Student: The target is a rhodanese-like domain-containing protein from Bacillales: MATLYILFTMALMWTIYQVWPVRYLSCLKMNLRDSINKLPPSIKFLDVRDVTEFDRTHIPDSINISLGRLPFLWHKELSPGDEVMILADSCFKSRKAARILQRKGFRKLYTVHGPVLDHL

The starting nanobody, numbered sequentially along its chain, is: QVQLVESGGGLVQAGGSLKVSCAASGRTFGFMAFAWFRQAPGKEREFVSGIRRRGSTEYADSVKGRFTISRDNTKNTVSLQMDSLKPEDTAVYYCAAANPFTRSLTEPSELDYWGQGTQVTVSS

Here is the predicted structure of the unmutated complex.
């Protein structure tokens, strides 16, 4: 009985961590195509979808690093001082990507409402 | 709005070199993709070269190896260095711009903004 209680509390804490807001992530209610000029001109577009999905359609000049590879490959294309627009299939994936980058020292992170395909 | 102004056109002898430049007004330069097109008398406008925000370049086969496109984000200019010029290169050269979502720079209908053009004449 005590073991089952411990497992439930660990699962609850893991769930809370997964949905916890990312401090330096701003979620913008905008259509990227219509409002691109409201963003910093130096902003980097980071698409965290798998390469197969990226290759089908994407914003030209965006950076593709899949979510699973992001903790290991971010430094090849990004620096912690950068402003980064995170593009993903879901808000959950955007939040996970932002948490990874925040741990690496990123402080200027953005995403848009809805999946990236709605902005293509 | 983006305004594009070409300069640097003129008359040059075959085999010579010429550099045309495109100055873009407004804060949107850093987002835009740019292309050079040319139109000879009685012909349709054709793609010459293109450059994207992060610096990737594209060239028409007829100018590859002779022309070099570059961009300077601090001066808000796009330049086309034209070497080994031929009489067939005689045309009005147009600077064009598109937002970063544009998939192709080679089709005139895909470009959102156009300059007035600058005449390049290559004498034999």
């Amino acid at each position: 009985m005590a073991t089952l209680y411990i497992l439930f509390t660990m699962a609850l804490m893991w769930t809370i961590y997964q949905v916890w807001p990312v401090r330096y992530l701003s979620c913008l209610k905008m259509n990227l195509r219509d409002s691109i000029n409201k963003l910093p001109p130096s902003i980097k577009f980071l698409d965290v979808r798998d390469v197969t999905e990226f290759d089908r359609t994407h914003i030209p000049d965006s950076i593709n690093i899949s979510l699973g590879r992001l903790p290991f490959l971010w430094h090849k294309e990004l620096s912690p001082g950068d402003e980064v627009m995170i593009l993903a299939d879901s808000c959950f994936k955007s939040r996970k990507a932002a948490r990874i980058l925040q741990r690496k020292g990123f402080r200027k992170l953005y995403t848009v409402h809805g999946p990236v395909l709605d902005h293509l | 709005q983006v305004q594009l102004v070409e300069s640097g056109g003129g008359l040059v002898q075959a085999g010579g070199s010429l550099k045309v430049s495109c100055a873009a007004s407004g804060r949107t330069f850093g987002f835009m993709a740019f292309a050079w097109f040319r139109q000879a008398p009685g012909k349709e406008r054709e793609f010459v070269s293109g450059i994207r925000r992060r610096g990737s370049t594209e060239y028409a086969d007829s100018v590859k190896g002779r022309f070099t496109i570059s961009r300077d984000n601090t001066k808000n200019t796009v330049s086309l260095q034209m070497d080994s010029l031929k009489p067939e290169d005689t045309a009005v050269y147009y600077c064009a711009a598109a937002n970063p979502f544009t998939r192709s720079l080679t089709e005139p209908s895909e470009l959102d903004y156009w300059g007035q053009g600058t005449q390049v004449t290559v004498s034999s």

Every structure and effect on binding here comes from computation, not experiment.

Is the interaction with the target likely to be reinforced by R103Q?

Tutor: Yes, likely reinforced, and this becomes the working design. In the binder's CDR3 loop, R103 hydrogen-bonds to target T57. Glutamine instead bonds to the backbone of target H58 and rests against P60. Its shorter, neutral side chain seems to fit this loop better while still offering a polar group.

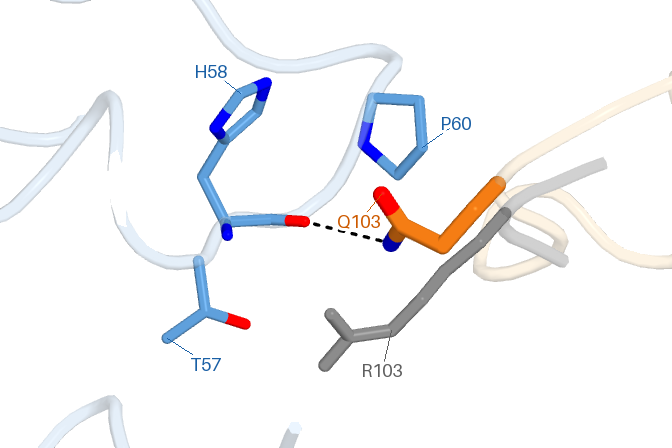
R103Q beside target T57, H58 and P60, with the old side chain gray, the new one orange and target residues blue. Dashes in these pictures mark polar contacts in a single prediction; the text counts only contacts that most of the models share.

Student: Does R54T undermine what the working design already does well?

Tutor: Yes, it is predicted to, so arginine stays. Binder R54, in CDR2, lies against target D61 and I63, bonds to D61 through its own backbone and forms a salt bridge with E77. Threonine keeps only the packing against D61. It has no charge to pair with the glutamate and is probably too short to span this surface.

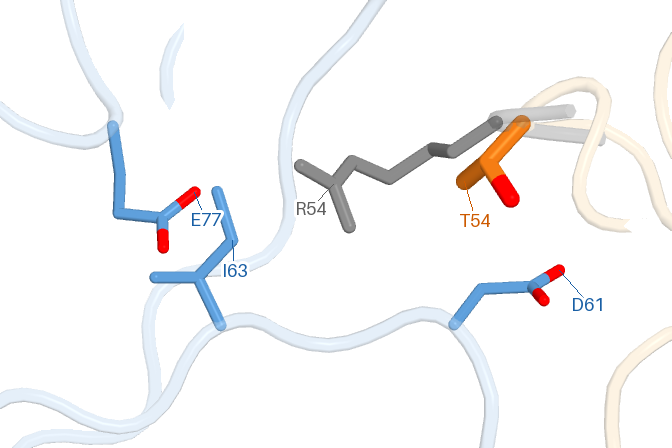
R54T with target D61, I63 and E77.

Student: Say what R27A+G30A does to the interaction.

Tutor: It tightens the modelled interaction, and both CDR1 substitutions are carried forward. Position 27 has no lasting target contact just before or after the change. At position 30, glycine only grazes target P41, whereas alanine sets a methyl group against the proline ring. That is a plausible source of the gain, though this round cannot separate the two substitutions.

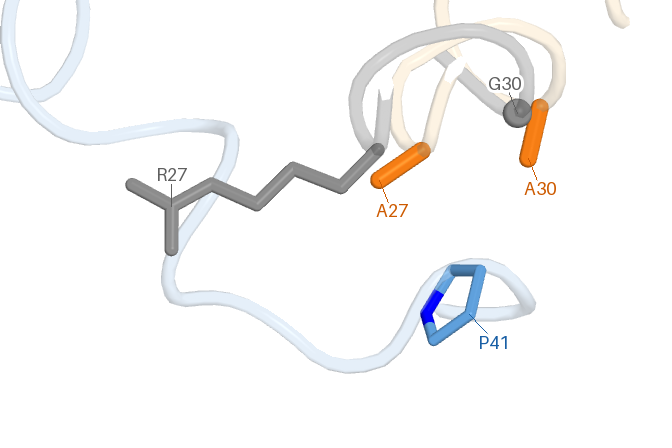
R27A+G30A with target P41.

Student: If the binder carried F101I, would its binding get stronger?

Tutor: No, it is expected to weaken, so F101 stays. This CDR3 ring sits against target L32, R33, I36 and I59. Isoleucine is also hydrophobic but loses I36, perhaps for lack of reach. Elsewhere, binder N99 gains a hydrogen bond to the backbone of target R33, while binder R53 loses its packing and salt bridge with target D61.

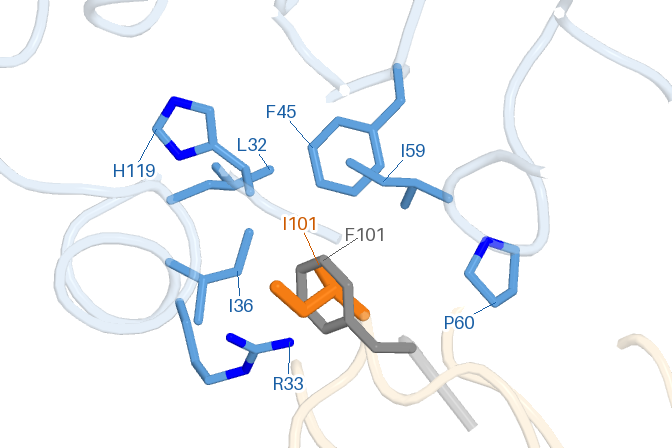
F101I among target L32, R33, I36 and I59.

Student: Is F31A likely to reinforce the interaction?

Tutor: No, it likely undermines it, and the substitution is dropped. Binder F31, in CDR1, covers a nonpolar patch made of target I36, L39, P40, P41, I43 and F45. Alanine merely brushes P41, presumably leaving much of that patch uncovered. Binder R53 also shifts toward target F45, giving up its hydrogen bond to P41 and its salt bridge with D61.

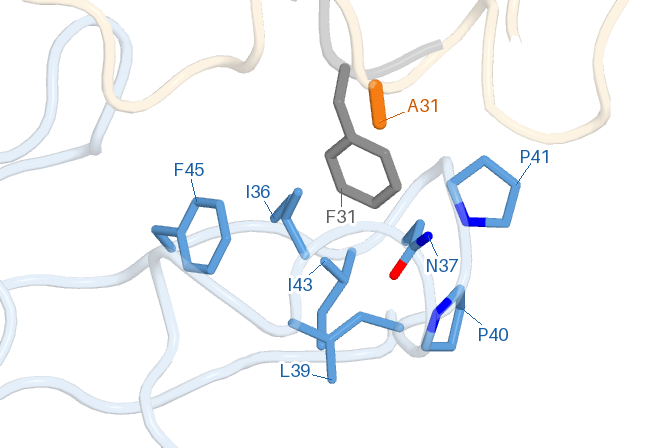
F31A facing target I36, L39, P40, P41, I43 and F45.

Student: Does F31I+R52V undermine the working design?

Tutor: Yes, severely in the prediction, and neither is kept. The pair replaces the ring on that nonpolar patch and the CDR2 arginine that leans on target P60. The variant cannot be placed reliably on the target, so its contacts are unknown. Both shorter, branched side chains may fit poorly, but the loss cannot be assigned to either alone.

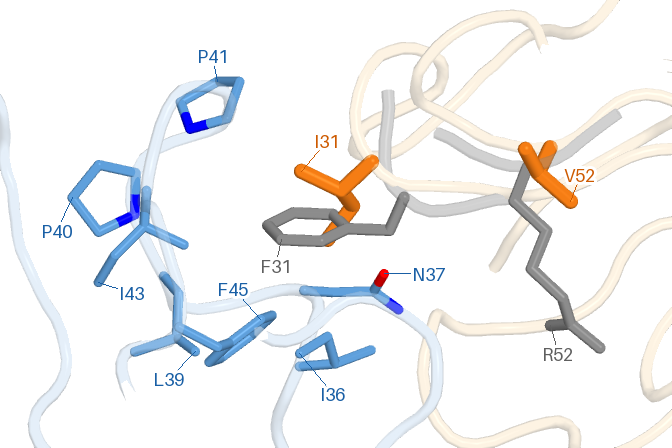
F31I+R52V with target I36, L39, P41, I43 and F45.

Student: What does F31N do to the interaction?

Tutor: It loosens the predicted interaction, so phenylalanine remains. Asparagine holds on to target I36 and P41 but misses L39, P40, I43 and F45. Binder R53 and F101 pick up contact with target F45 without rescuing the result. A small polar amide seems a poor match for such a greasy surface.

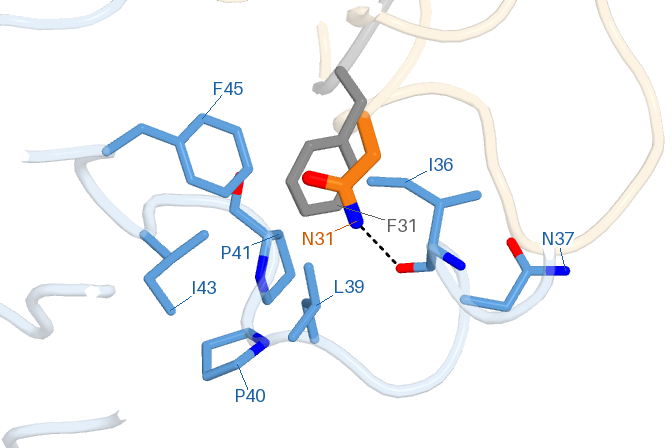
F31N near target I36, P41, I43 and F45.

Student: With F31R, would binding get stronger?

Tutor: No, it is computed to weaken, and the working design stands. Arginine runs along target I36, N37 and P41 and hydrogen-bonds to the backbone of L39. It loses the ring's contact with target P40, I43 and F45, which suggests that a new polar bond cannot make up for broad nonpolar coverage here.

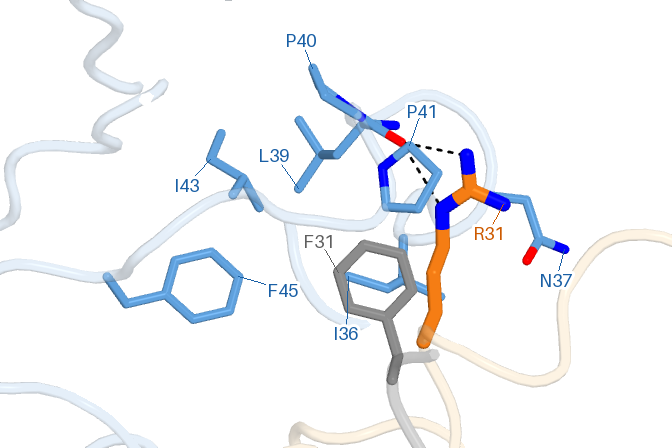
F31R with target I36, N37, L39, P41, I43 and F45.

Student: Is the interaction likely to be reinforced by F101L?

Tutor: No, likely undermined, so F101 is retained. Leucine still meets target L32 and R33 but no longer reaches I36 or I59, and binder R53 again parts from target D61. As with isoleucine, being hydrophobic appears insufficient without the span and flat shape of the phenyl ring.

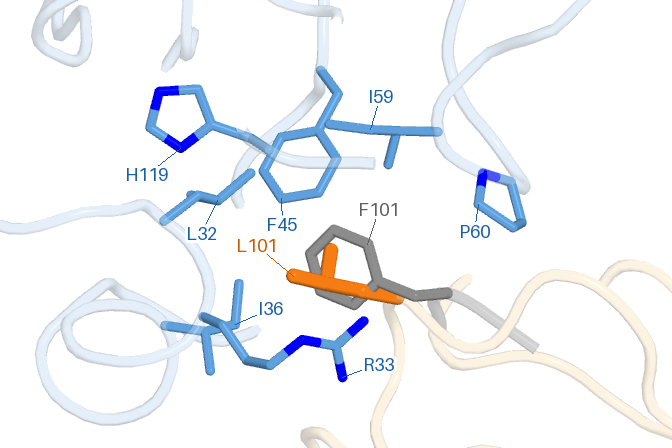
F101L among target L32, R33, I36 and I59.

Student: Does F31L+P100F undermine what the working design does well?

Tutor: Yes, the pair is predicted to undermine it and is set aside. Leucine at 31 keeps only target I36 and P41. In CDR3, phenylalanine at 100 goes beyond proline's contact with target I36 to meet F45 and I59 too. The loss at 31 may outweigh a gain at 100, or the new ring may itself fit badly; this round cannot tell.

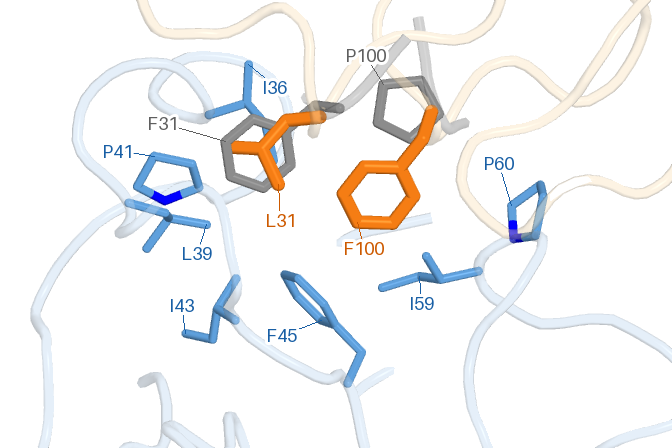
F31L+P100F with target I36, P41, I43, F45 and I59.

Student: Say what P100I does to the interaction.

Tutor: It tightens the modelled interaction greatly and joins the working design. Where proline meets only target I36, isoleucine contacts I36, F45 and I59. Binder F31 or F101 also touches each of these, so the branched side chain probably fills the space between the rings and makes one continuous hydrophobic cluster. The gain comes even though binder R53 loses its salt bridge with target D61, which binder R52 now leans on.

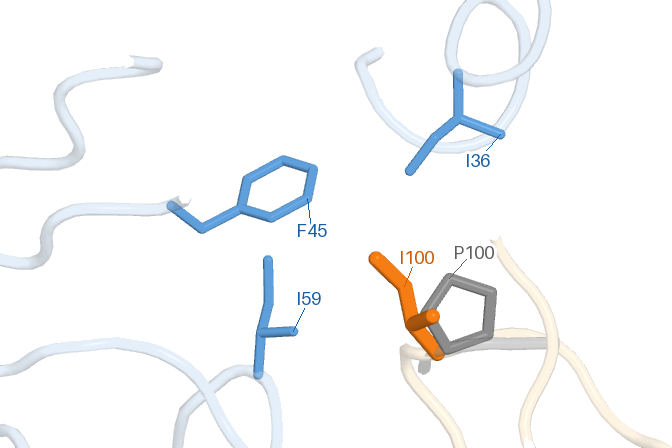
P100I with target I36, F45 and I59.

Student: If the binder carried F31W+F101M, would it bind more strongly?

Tutor: No, predicted binding weakens sharply, and both phenylalanines stay. Tryptophan keeps the partners of binder F31 and adds target N37 and P40, while methionine touches the same residues as binder F101. Those contacts do not explain the drop. Binder I100 does lose target I59, and binder R54 loses its backbone's bond to target D61, so the new shapes may disturb their neighbours.

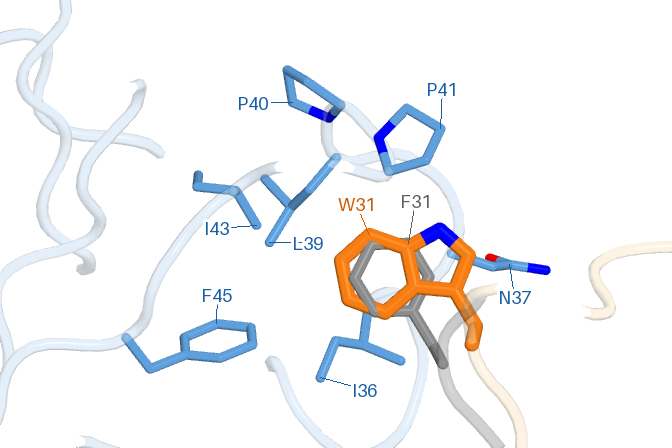
F31W with target I36, N37, L39, P40, P41, I43 and F45.

Student: Is F29I+F101Y likely to reinforce the interaction?

Tutor: No, it likely undermines it, so neither is adopted. Position 29, in CDR1, makes no persistent target contact with either side chain. Tyrosine at 101 hydrogen-bonds to the backbone of target R33 and stays against R33 and I59, but leaves L32 and I36. Its hydroxyl may displace the ring, although F29I could also matter by altering the shape of its loop.

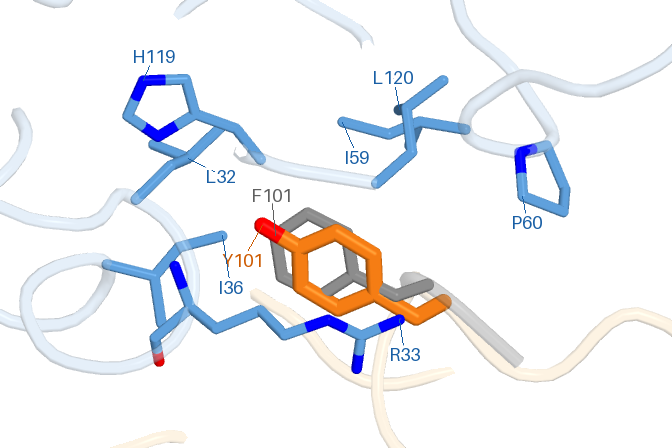
F101Y with target L32, R33, I36 and I59.

Student: Does R53S+T102G undermine the working design?

Tutor: Yes, the computed loss is large, and the pair is discarded. Binder R53, in CDR2, hydrogen-bonds to the backbone of target P41 and I43 and lies against I43 and F45. Binder T102, in CDR3, only skims target P60. No trustworthy arrangement emerges for the variant. Serine is probably too short to make arginine's bonds, and glycine may make CDR3 floppier, but their effects are not separated.

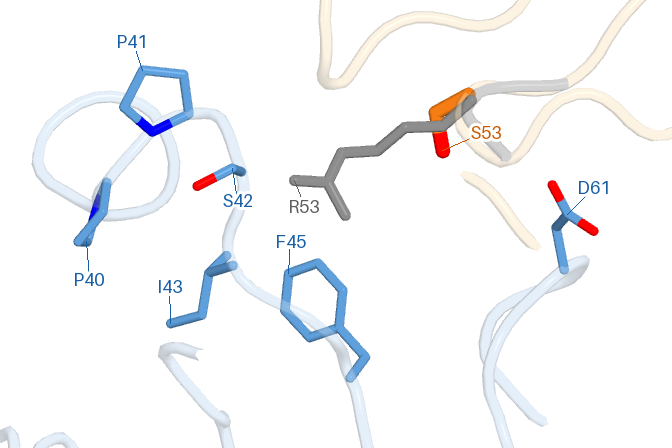
R53S, laid onto the earlier design's pose, with target P41, I43, F45 and D61.

Student: What does A30G do to the interaction?

Tutor: It loosens the predicted interaction, so alanine stays. Without the methyl group, position 30 goes back to scarcely meeting target P41. Binder F31 regains target P40 and binder R53 regains its salt bridge with target D61, yet these do not compensate. Because binder A27 is unchanged, this round shows that alanine at 30 helps in its own right.

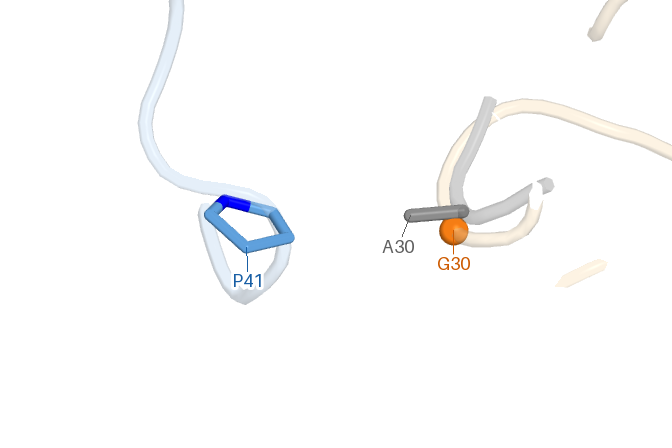
A30G with target P41.

Student: Would binding get stronger with F31M+R52N?

Tutor: No, it is expected to become much weaker, and neither is kept. Methionine retains target I36, L39 and P41 but loses I43 and F45. Asparagine at 52 gives up arginine's contacts with target P60 and D61 and finds no stable replacement. Binder R54's backbone also loses its bond to target D61. Both loops seem to lose grip, though each substitution's share is unknown.

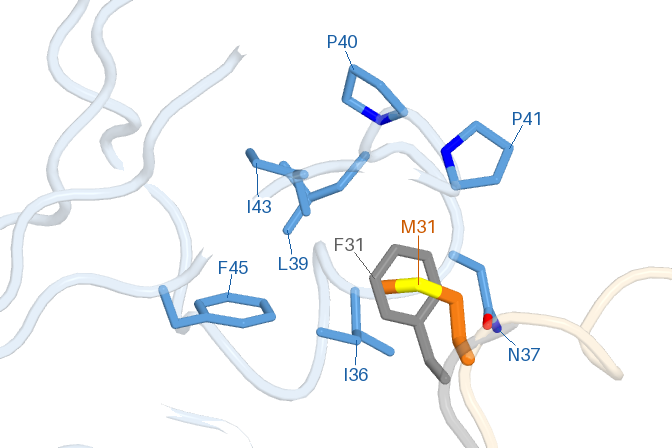
F31M with target I36, L39, P41, I43 and F45.

Student: Is the interaction likely to be reinforced by R54Y?

Tutor: No, likely undermined, so R54 remains. Tyrosine removes a positive charge close to target K44, rests on K44 and D61, and hydrogen-bonds to the backbone of I43. However, it forfeits the salt bridge with target E77, the hydrogen bonds with D61 and the contact with I63. That network appears to be worth more than relief from the nearby like charge.

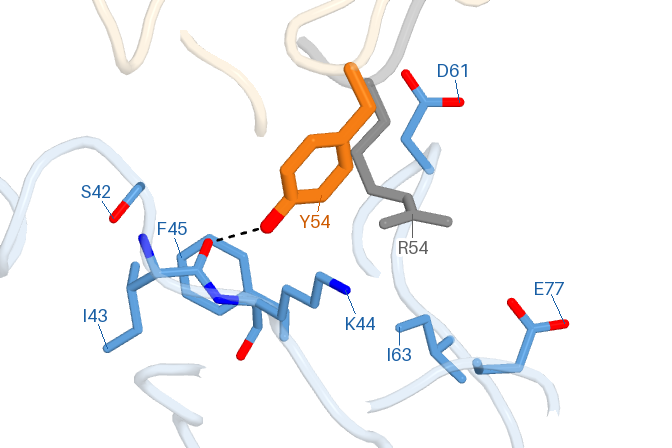
R54Y with target I43, K44, D61, I63 and E77.

Student: Does R54L+S56Y undermine what the working design does well?

Tutor: Yes, according to the prediction, and both CDR2 substitutions are left out. Leucine keeps only the packing against target D61, and its side chain can neither hydrogen-bond nor pair with target E77. Tyrosine at 56, like serine, hardly reaches target D61. The result resembles the other replacements of binder R54, although S56Y may contribute.

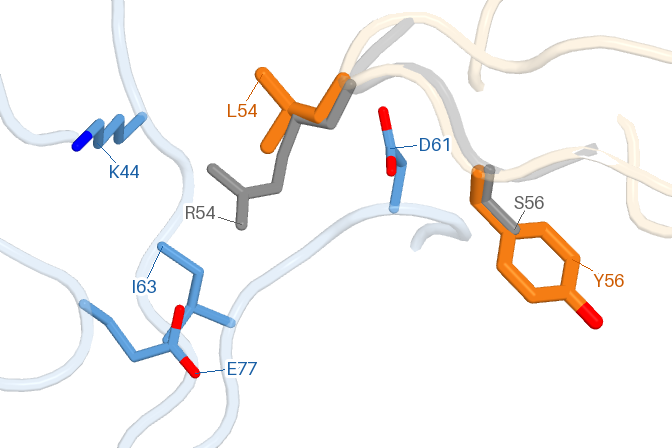
R54L+S56Y with target K44, D61, I63 and E77.

Student: Which design comes out best overall?

Tutor: The one carrying R27A+G30A+P100I+R103Q, which is predicted to bind far better than the starting nanobody and has a confidently modelled interface: QVQLVESGGGLVQAGGSLKVSCAASGATFAFMAFAWFRQAPGKEREFVSGIRRRGSTEYADSVKGRFTISRDNTKNTVSLQMDSLKPEDTAVYYCAAANIFTQSLTEPSELDYWGQGTQVTVSS

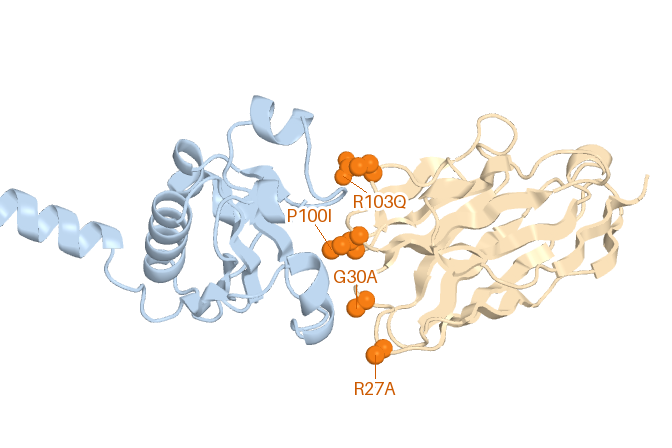
The whole final complex, with the target pale blue, the binder pale orange and side chains that differ from the start as orange spheres.

Student: What does this target want from a binder?

Tutor: The predictions favor a closely fitted hydrophobic cluster over target I36, F45, I59 and their neighbours, made by phenylalanine at binder positions 31 and 101 and isoleucine at 100. Alanine at 30 extends that coverage at target P41.

Around the cluster, they favor polar side chains with suitable reach: glutamine at 103 for the backbone of target H58, and arginine at 54 for target D61 and E77. Binder R53, which bonds to the backbone of target P41 and I43, and binder R52 also look worth keeping, though that evidence comes from paired substitutions.

They argue against replacing either phenylalanine, even with another hydrophobic residue, and against trading nonpolar coverage for a hydrogen bond. Nor do they reward every added contact: the salt bridge between binder R53 and target D61 appears in several poorer variants and is absent from the best design.